# Antibody recognition of invasion protein IalB

The target was invasion protein IalB from Gammaproteobacteria.

Target sequence: MSQRFLRPALFLAPLLLAGQAFAQSAPNNAQEPQPSVTEKYGDWQVICRIARNADRSVQLCAITQQKDSAKGQRMLVTELRPNREGVDGILVLPFGVAVTKPISLQIDKRSLENRPFHTCIPQGCVVPVEFVGDVFKQLQRGGRLTVTTPVANGETASESLSLKGFSKAYDRAKELTKPL

Starting Fv, with heavy (HC) and light (LC) chains each numbered sequentially: VH: DVQLQESGPSLVKPSQTLSLTCSVTGDEVYLGKWSWIRKFPGNRLEYMGYVFLEDIKNYNPSLKSRISITRDTSKNQYYLDLNSVTTEDTATYYCANMRRGYWGQGTLVTVSA VL: DIVLTQSPATLSVTPGNSVSLSCRASQSLGSNLHWYQQKSHESPRLLIKAGKILASGIPSRFSGSGSGTDFTLSINSVETEDFGMYFCQQSYGFRFTFGGGTKLEIK

This is the structural model for those sequences.
Amino acid sequence: MSQRFLRPALFLAPLLLAGQAFAQSAPNNAQEPQPSVTEKYGDWQVICRIARNADRSVQLCAITQQKDSAKGQRMLVTELRPNREGVDGILVLPFGVAVTKPISLQIDKRSLENRPFHTCIPQGCVVPVEFVGDVFKQLQRGGRLTVTTPVANGETASESLSLKGFSKAYDRAKELTKPL
Amino acid sequence: DVQLQESGPSLVKPSQTLSLTCSVTGDEVYLGKWSWIRKFPGNRLEYMGYVFLEDIKNYNPSLKSRISITRDTSKNQYYLDLNSVTTEDTATYYCANMRRGYWGQGTLVTVSA
Amino acid sequence: DIVLTQSPATLSVTPGNSVSLSCRASQSLGSNLHWYQQKSHESPRLLIKAGKILASGIPSRFSGSGSGTDFTLSINSVETEDFGMYFCQQSYGFRFTFGGGTKLEIK
Repeated sequence: MSQRFLRPALFLAPLLLAGQAFAQSAPNNAQEPQPSVTEKYGDWQVICRIARNADRSVQLCAITQQKDSAKGQRMLVTELRPNREGVDGILVLPFGVAVTKPISLQIDKRSLENRPFHTCIPQGCVVPVEFVGDVFKQLQRGGRLTVTTPVANGETASESLSLKGFSKAYDRAKELTKPL
Repeated sequence: DVQLQESGPSLVKPSQTLSLTCSVTGDEVYLGKWSWIRKFPGNRLEYMGYVFLEDIKNYNPSLKSRISITRDTSKNQYYLDLNSVTTEDTATYYCANMRRGYWGQGTLVTVSA
Repeated sequence: DIVLTQSPATLSVTPGNSVSLSCRASQSLGSNLHWYQQKSHESPRLLIKAGKILASGIPSRFSGSGSGTDFTLSINSVETEDFGMYFCQQSYGFRFTFGGGTKLEIK
């Protein structure tokens, strides 16, 4: 493994740390612990870390993707954790969005239920997502997940994530998420 | 199979804190969206709030100063604390994962002097 | 808050007949509207999600339609086990809300 993740600011969000308060959930930017696993599948990356709570340890895994603009600005990031019937996670959008309106989601041409914003943090504005059941199966079969976001001037912006490697990344993350 | 079971007191005095536990089997409480809902006399349902992932919480604004929803992943449980109760908080309380259709049986809590 | 208005408040029907229950929202929800059934002494049961998607294990005599502000739950050929309360619930806003319910009772 010759490449380290260089996205610590995004993963200061509360994911990958079970049982901790929101303000205390993210790893420290300057001192983020080494992942126990870092693997890539298509356009998706599997990241695992060991979480400790009292006298228990568990390896928790997520799959991630980041979409940048042509100028290198972070336009869309996702971190998704496998569950029994799909994934739970977040989308992180850049500032300048109209957070009082929900985002729109599509898998290829299929529209999904709109999702409201939760809050904005220094890394961007957070939208919780659950993709389970039939929607999850569409993610496994689809080519792109498109996010359409209302922006502050009344217009919209769209960004897409590739689903190439999504199913393999999911299977691997689920296999690796286990008590230690 | 996923099962949810509420536990806690059936009688609470006004001004005290109502504390309930939801025990979850068959699924992991650190994943998914775990909610509390209550049904008042007269069959009105009220959404109280949820926890999601590490610390994403969404509370009904009418309860925001009084409600806390927390969890303990080592016990696979999540909790409701409702402060400063009055007789108007008398209701049947349900824990639920609403998107997945999982509900507890409900527990009646009466607030009475 | 997003207000959900259900009508009628009570609907009396002879088993075998078909009925429609209405839920009207105070603002457009897109498809972020769900239907629940609650029989006496039971927990709420998810029937329809996202306006029209039948939940797992729900009989096909139930169907949902509508979008935006006007939603309908239809029960084709009501069975005796269908009597009870029906609630709509929205997931569009930050705060989820329920409608006031429709009681389906035997005529």

All structures were computed, and each mutation's effect was inferred from a model's assessment of the interface rather than measured.

## The heavy chain around E130

The first step was HC K33R. In CDR-H1, the lysine had packed against the target's E130, forming a salt bridge and a backbone hydrogen bond with it. The predicted effect was positive, and this design became the reference. Arginine kept the packing and salt bridge but lost the hydrogen bond. As the pose shifted, HC R99 gained a salt bridge to E130 and HC R100 to the target's D88, so the benefit may have come from better charge pairing nearby.

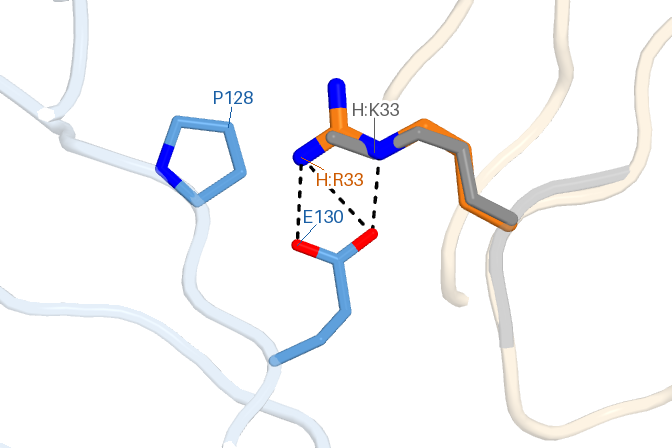
HC K33R near target P128 and E130, with the old side chain gray, the new one orange and target residues blue. The close-ups each come from a single predicted structure, whose polar contacts are dashed; a bond that most other predictions lack is treated as absent in the text.

HC R99L replaced a CDR-H3 arginine that paired with the target's E113 and E130, although it lay near the like-charged R115. The variant came out far behind in the prediction. Leucine packed against E130 and V132 in a shifted pose, but nonpolar contact apparently could not replace the salt bridges.

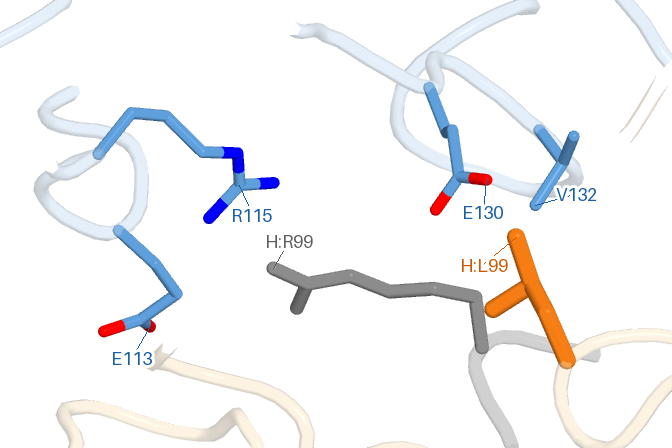
HC R99L with target E113, R115, E130 and V132.

In CDR-H2, HC F52L changed a ring that rested on the target's D88, G89, P128 and E130. By the model, this design was much less likely to bind. It could not be placed reliably on the target, so its contacts were unknown. The broad aromatic face may have provided support that leucine could not.

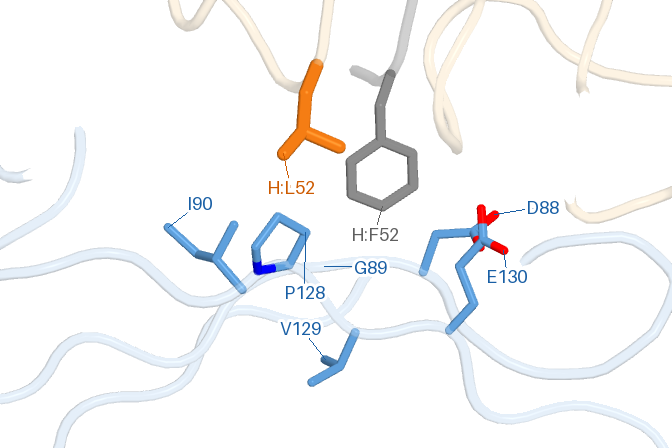
HC F52L with target D88 to I90 and P128 to E130.

The next step combined HC R99S + LC N32S. The arginine had bridged the target's E113 and E130, while the CDR-L1 asparagine had packed against N114 and hydrogen-bonded to its backbone. The predicted effect was strongly negative. HC S99 made a hydrogen bond to E130, and LC S32 only grazed N114. Their effects could not be separated, but the result again suggested a need for positive charge at HC 99.

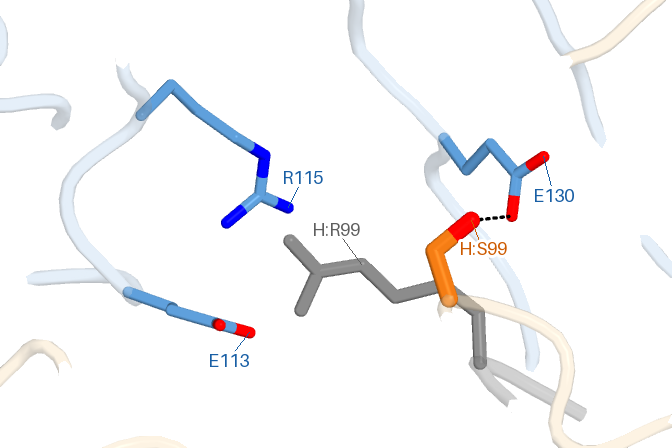
HC R99S with target E113, R115 and E130.

## The surface from R81 to G89

HC G32H + Y102K altered a CDR-H1 glycine whose backbone hydrogen-bonded to the target's D88, and a CDR-H3 tyrosine that brushed E85. The pair came out about level with the reference and was not kept. Histidine packed against the target's N83, while lysine found no lasting partner. The pose moved, and new contacts, including a salt bridge from HC D27 to the target's R84, may have offset those lost.

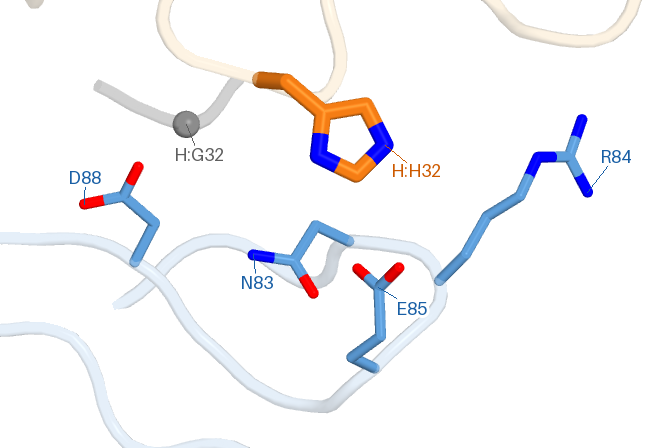
HC G32H with target N83, R84, E85 and D88.

In HC G26D + R100I, the CDR-H1 glycine had made a backbone hydrogen bond to the target's R84, and the CDR-H3 arginine had packed against N83 and V132 while pairing with D88. This design fell far behind in the prediction. Aspartate preserved the backbone bond, but isoleucine packed only against R84. The pose shifted, and HC L31 and G32 lost their hold on R81, N83 and D88. Removing the arginine was a plausible cause, though this step did not isolate it.

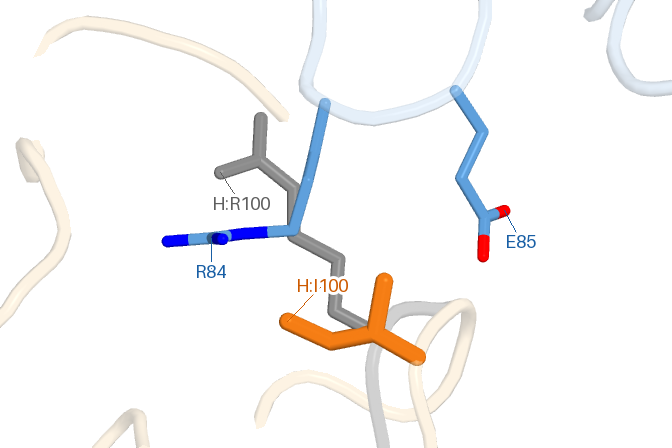
HC R100I with target R84 and E85, the old binder overlaid on the new pose.

HC L53V + LC G93E changed a CDR-H2 leucine lying against the target's R81 and G89, and a CDR-L3 glycine at the edge of P116. The model rated the pair more likely to bind, and it became the reference. Valine lightly touched D88 and G89, and glutamate remained peripheral. Elsewhere, HC R100 exchanged its D88 salt bridge for a hydrogen bond to the R84 backbone, and LC F94 packed against P116. These adjustments may have helped, but neither mutation could be credited alone.

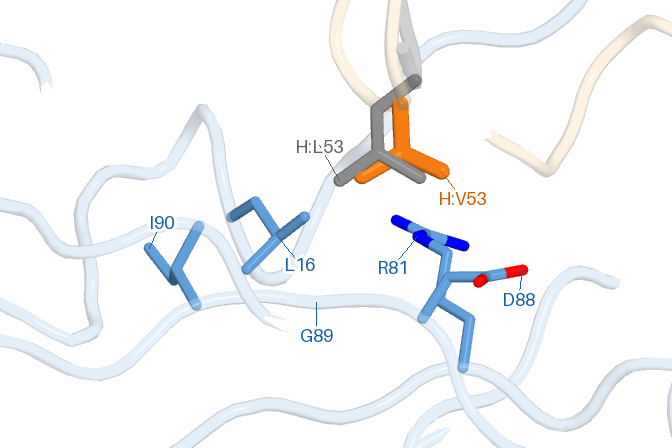
HC L53V with target R81, D88, G89 and I90.

HC L31S replaced a CDR-H1 leucine that packed against the target's R81 and N83. The predicted effect was sharply negative. Serine still touched R81 and hydrogen-bonded to its backbone and to D88, but the pose shifted. Hydrogen bonds from HC R100 to R84 and from LC S91 to E113 disappeared, suggesting that leucine's bulk had helped align the wider interface.

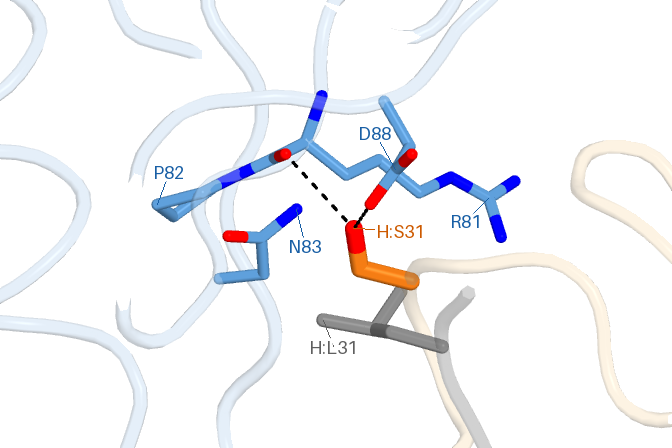
HC L31S with target R81, P82, N83 and D88.

## CDR-L3 and its partner loops

LC R95P substituted an arginine that had no persistent contact with the target. It came out ahead in the prediction and became the reference. Proline made no persistent contact either, while HC V53 settled against the target's G89 and LC F94 eased away from P116. The contacts did not explain the gain, although proline may have restrained the loop.

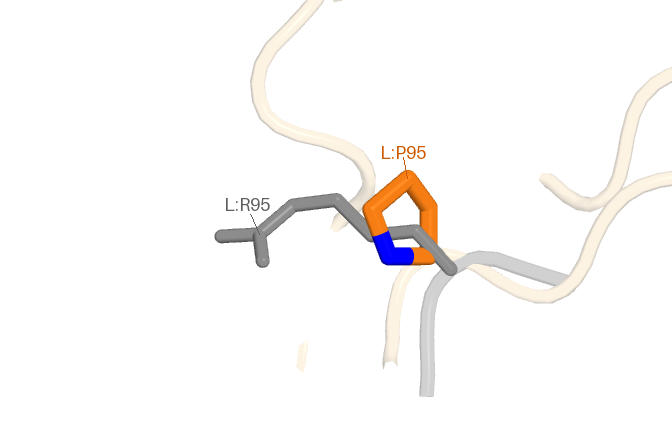
LC R95P, with no target residue close enough to be drawn.

LC S91N changed a serine that hydrogen-bonded to the target's E113. The predicted effect was neutral, and serine stayed. Asparagine lost that bond and merely skimmed N114 and P116, suggesting that the bond was dispensable.

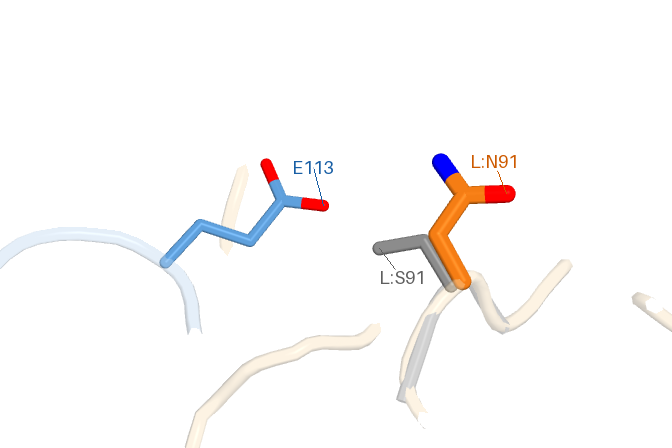
LC S91N with target E113.

HC L31S + LC Y92L replaced the leucine against the target's R81 and N83 together with a tyrosine against P102 and N114. The combination was far less likely to bind, by the model. LC L92 retained only P102. Serine again formed new hydrogen bonds in a shifted pose, while HC R100 lost its bonds to the N83 and R84 backbone. Because HC L31S had been so costly alone, this step revealed little about the tyrosine.

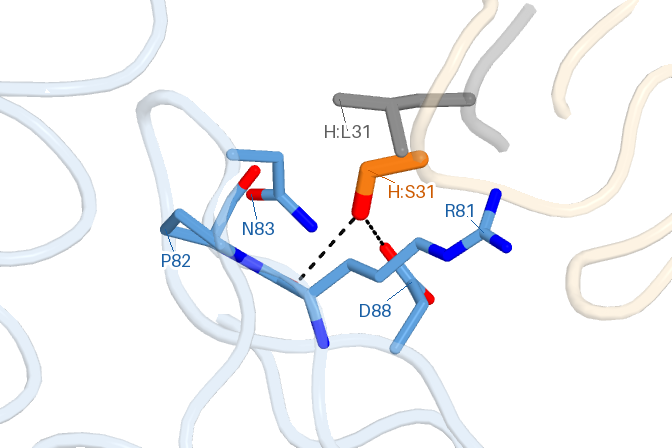
HC L31S with target R81, P82, N83 and D88.

## Contacts near H118 and N83

HC K57H changed a CDR-H2 residue whose backbone hydrogen-bonded to the target's H118. The prediction hardly moved, and the reference stood. Histidine kept only a faint contact with H118, so that bond probably contributed little.

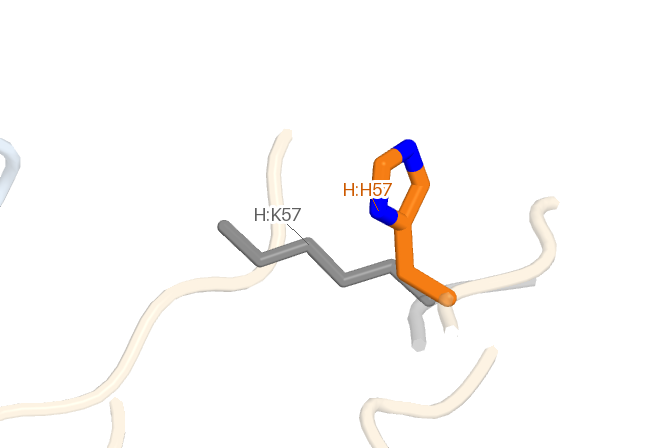
HC K57H, with no target residue near enough to be shown.

In HC I56L + LC F94Y, the isoleucine had packed against the target's H118 and P128, and the phenylalanine had just reached P116. The pair roughly tied with the reference and was set aside. Leucine kept the same partners and tyrosine packed against P116, consistent with both sites accepting similar side chains.

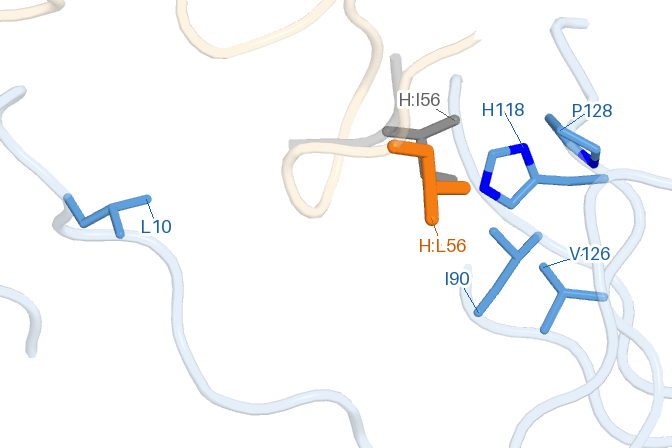
HC I56L with target I90, H118, V126 and P128.

HC R100K replaced an arginine that packed against the target's N83, R84 and V132 and hydrogen-bonded to the backbone of N83 and R84. It came out behind in the prediction. Lysine only brushed N83 and V132. Since the charge was preserved, arginine's reach and broad hydrogen-bonding guanidinium group probably mattered.

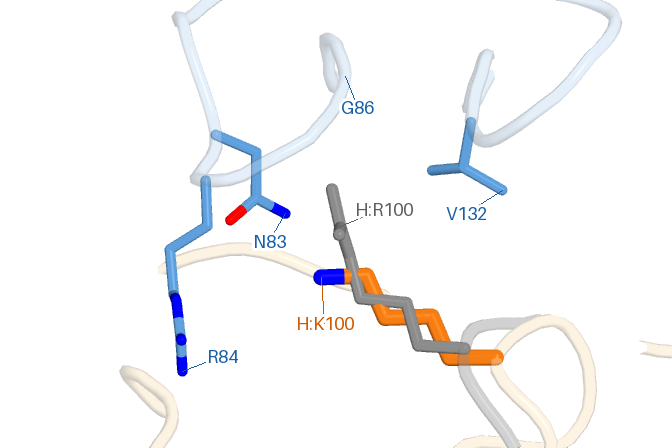
HC R100K with target N83, R84, G86 and V132.

HC N58Q lengthened a CDR-H2 side chain that lay against the target's H118. The predicted effect was negligible, and asparagine was retained. Glutamine packed against the same residue, apparently gaining nothing from its extra length.

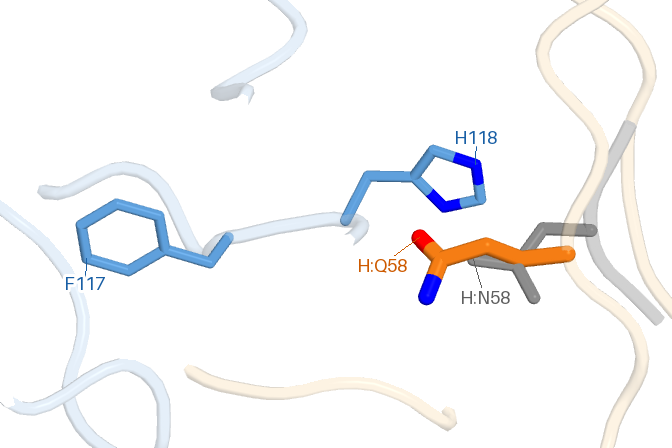
HC N58Q with target F117 and H118.

## The interface as a whole

The best design carried HC K33R + L53V and LC G93E + R95P. It came out far ahead of the start, with a confidently predicted interface.

Final sequence: VH: DVQLQESGPSLVKPSQTLSLTCSVTGDEVYLGRWSWIRKFPGNRLEYMGYVFVEDIKNYNPSLKSRISITRDTSKNQYYLDLNSVTTEDTATYYCANMRRGYWGQGTLVTVSA VL: DIVLTQSPATLSVTPGNSVSLSCRASQSLGSNLHWYQQKSHESPRLLIKAGKILASGIPSRFSGSGSGTDFTLSINSVETEDFGMYFCQQSYEFPFTFGGGTKLEIK

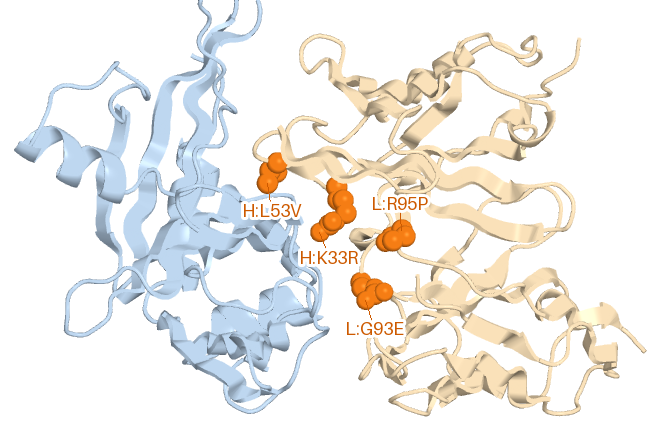
The final complex, with the target pale blue, the binder pale orange and side chains that differ from the start as orange spheres.

The predictions favored arginine at HC 33 and 99, facing the acidic patch of the target's E130 and E113, and at HC 100, reaching the N83–R84 backbone. They also favored the aromatic HC F52 against D88 and P128, and the nonpolar bulk of HC L31 against R81 and N83. LC P95 helped without steady target contact, whereas HC V53 and LC E93 were supported only as a pair. HC 56 to 58 and LC 91 and 94 tolerated the substitutions tried. By the model, the changes to avoid were removing the charge at HC 99, replacing arginine at HC 100 even with lysine, and shrinking HC 31 or 52.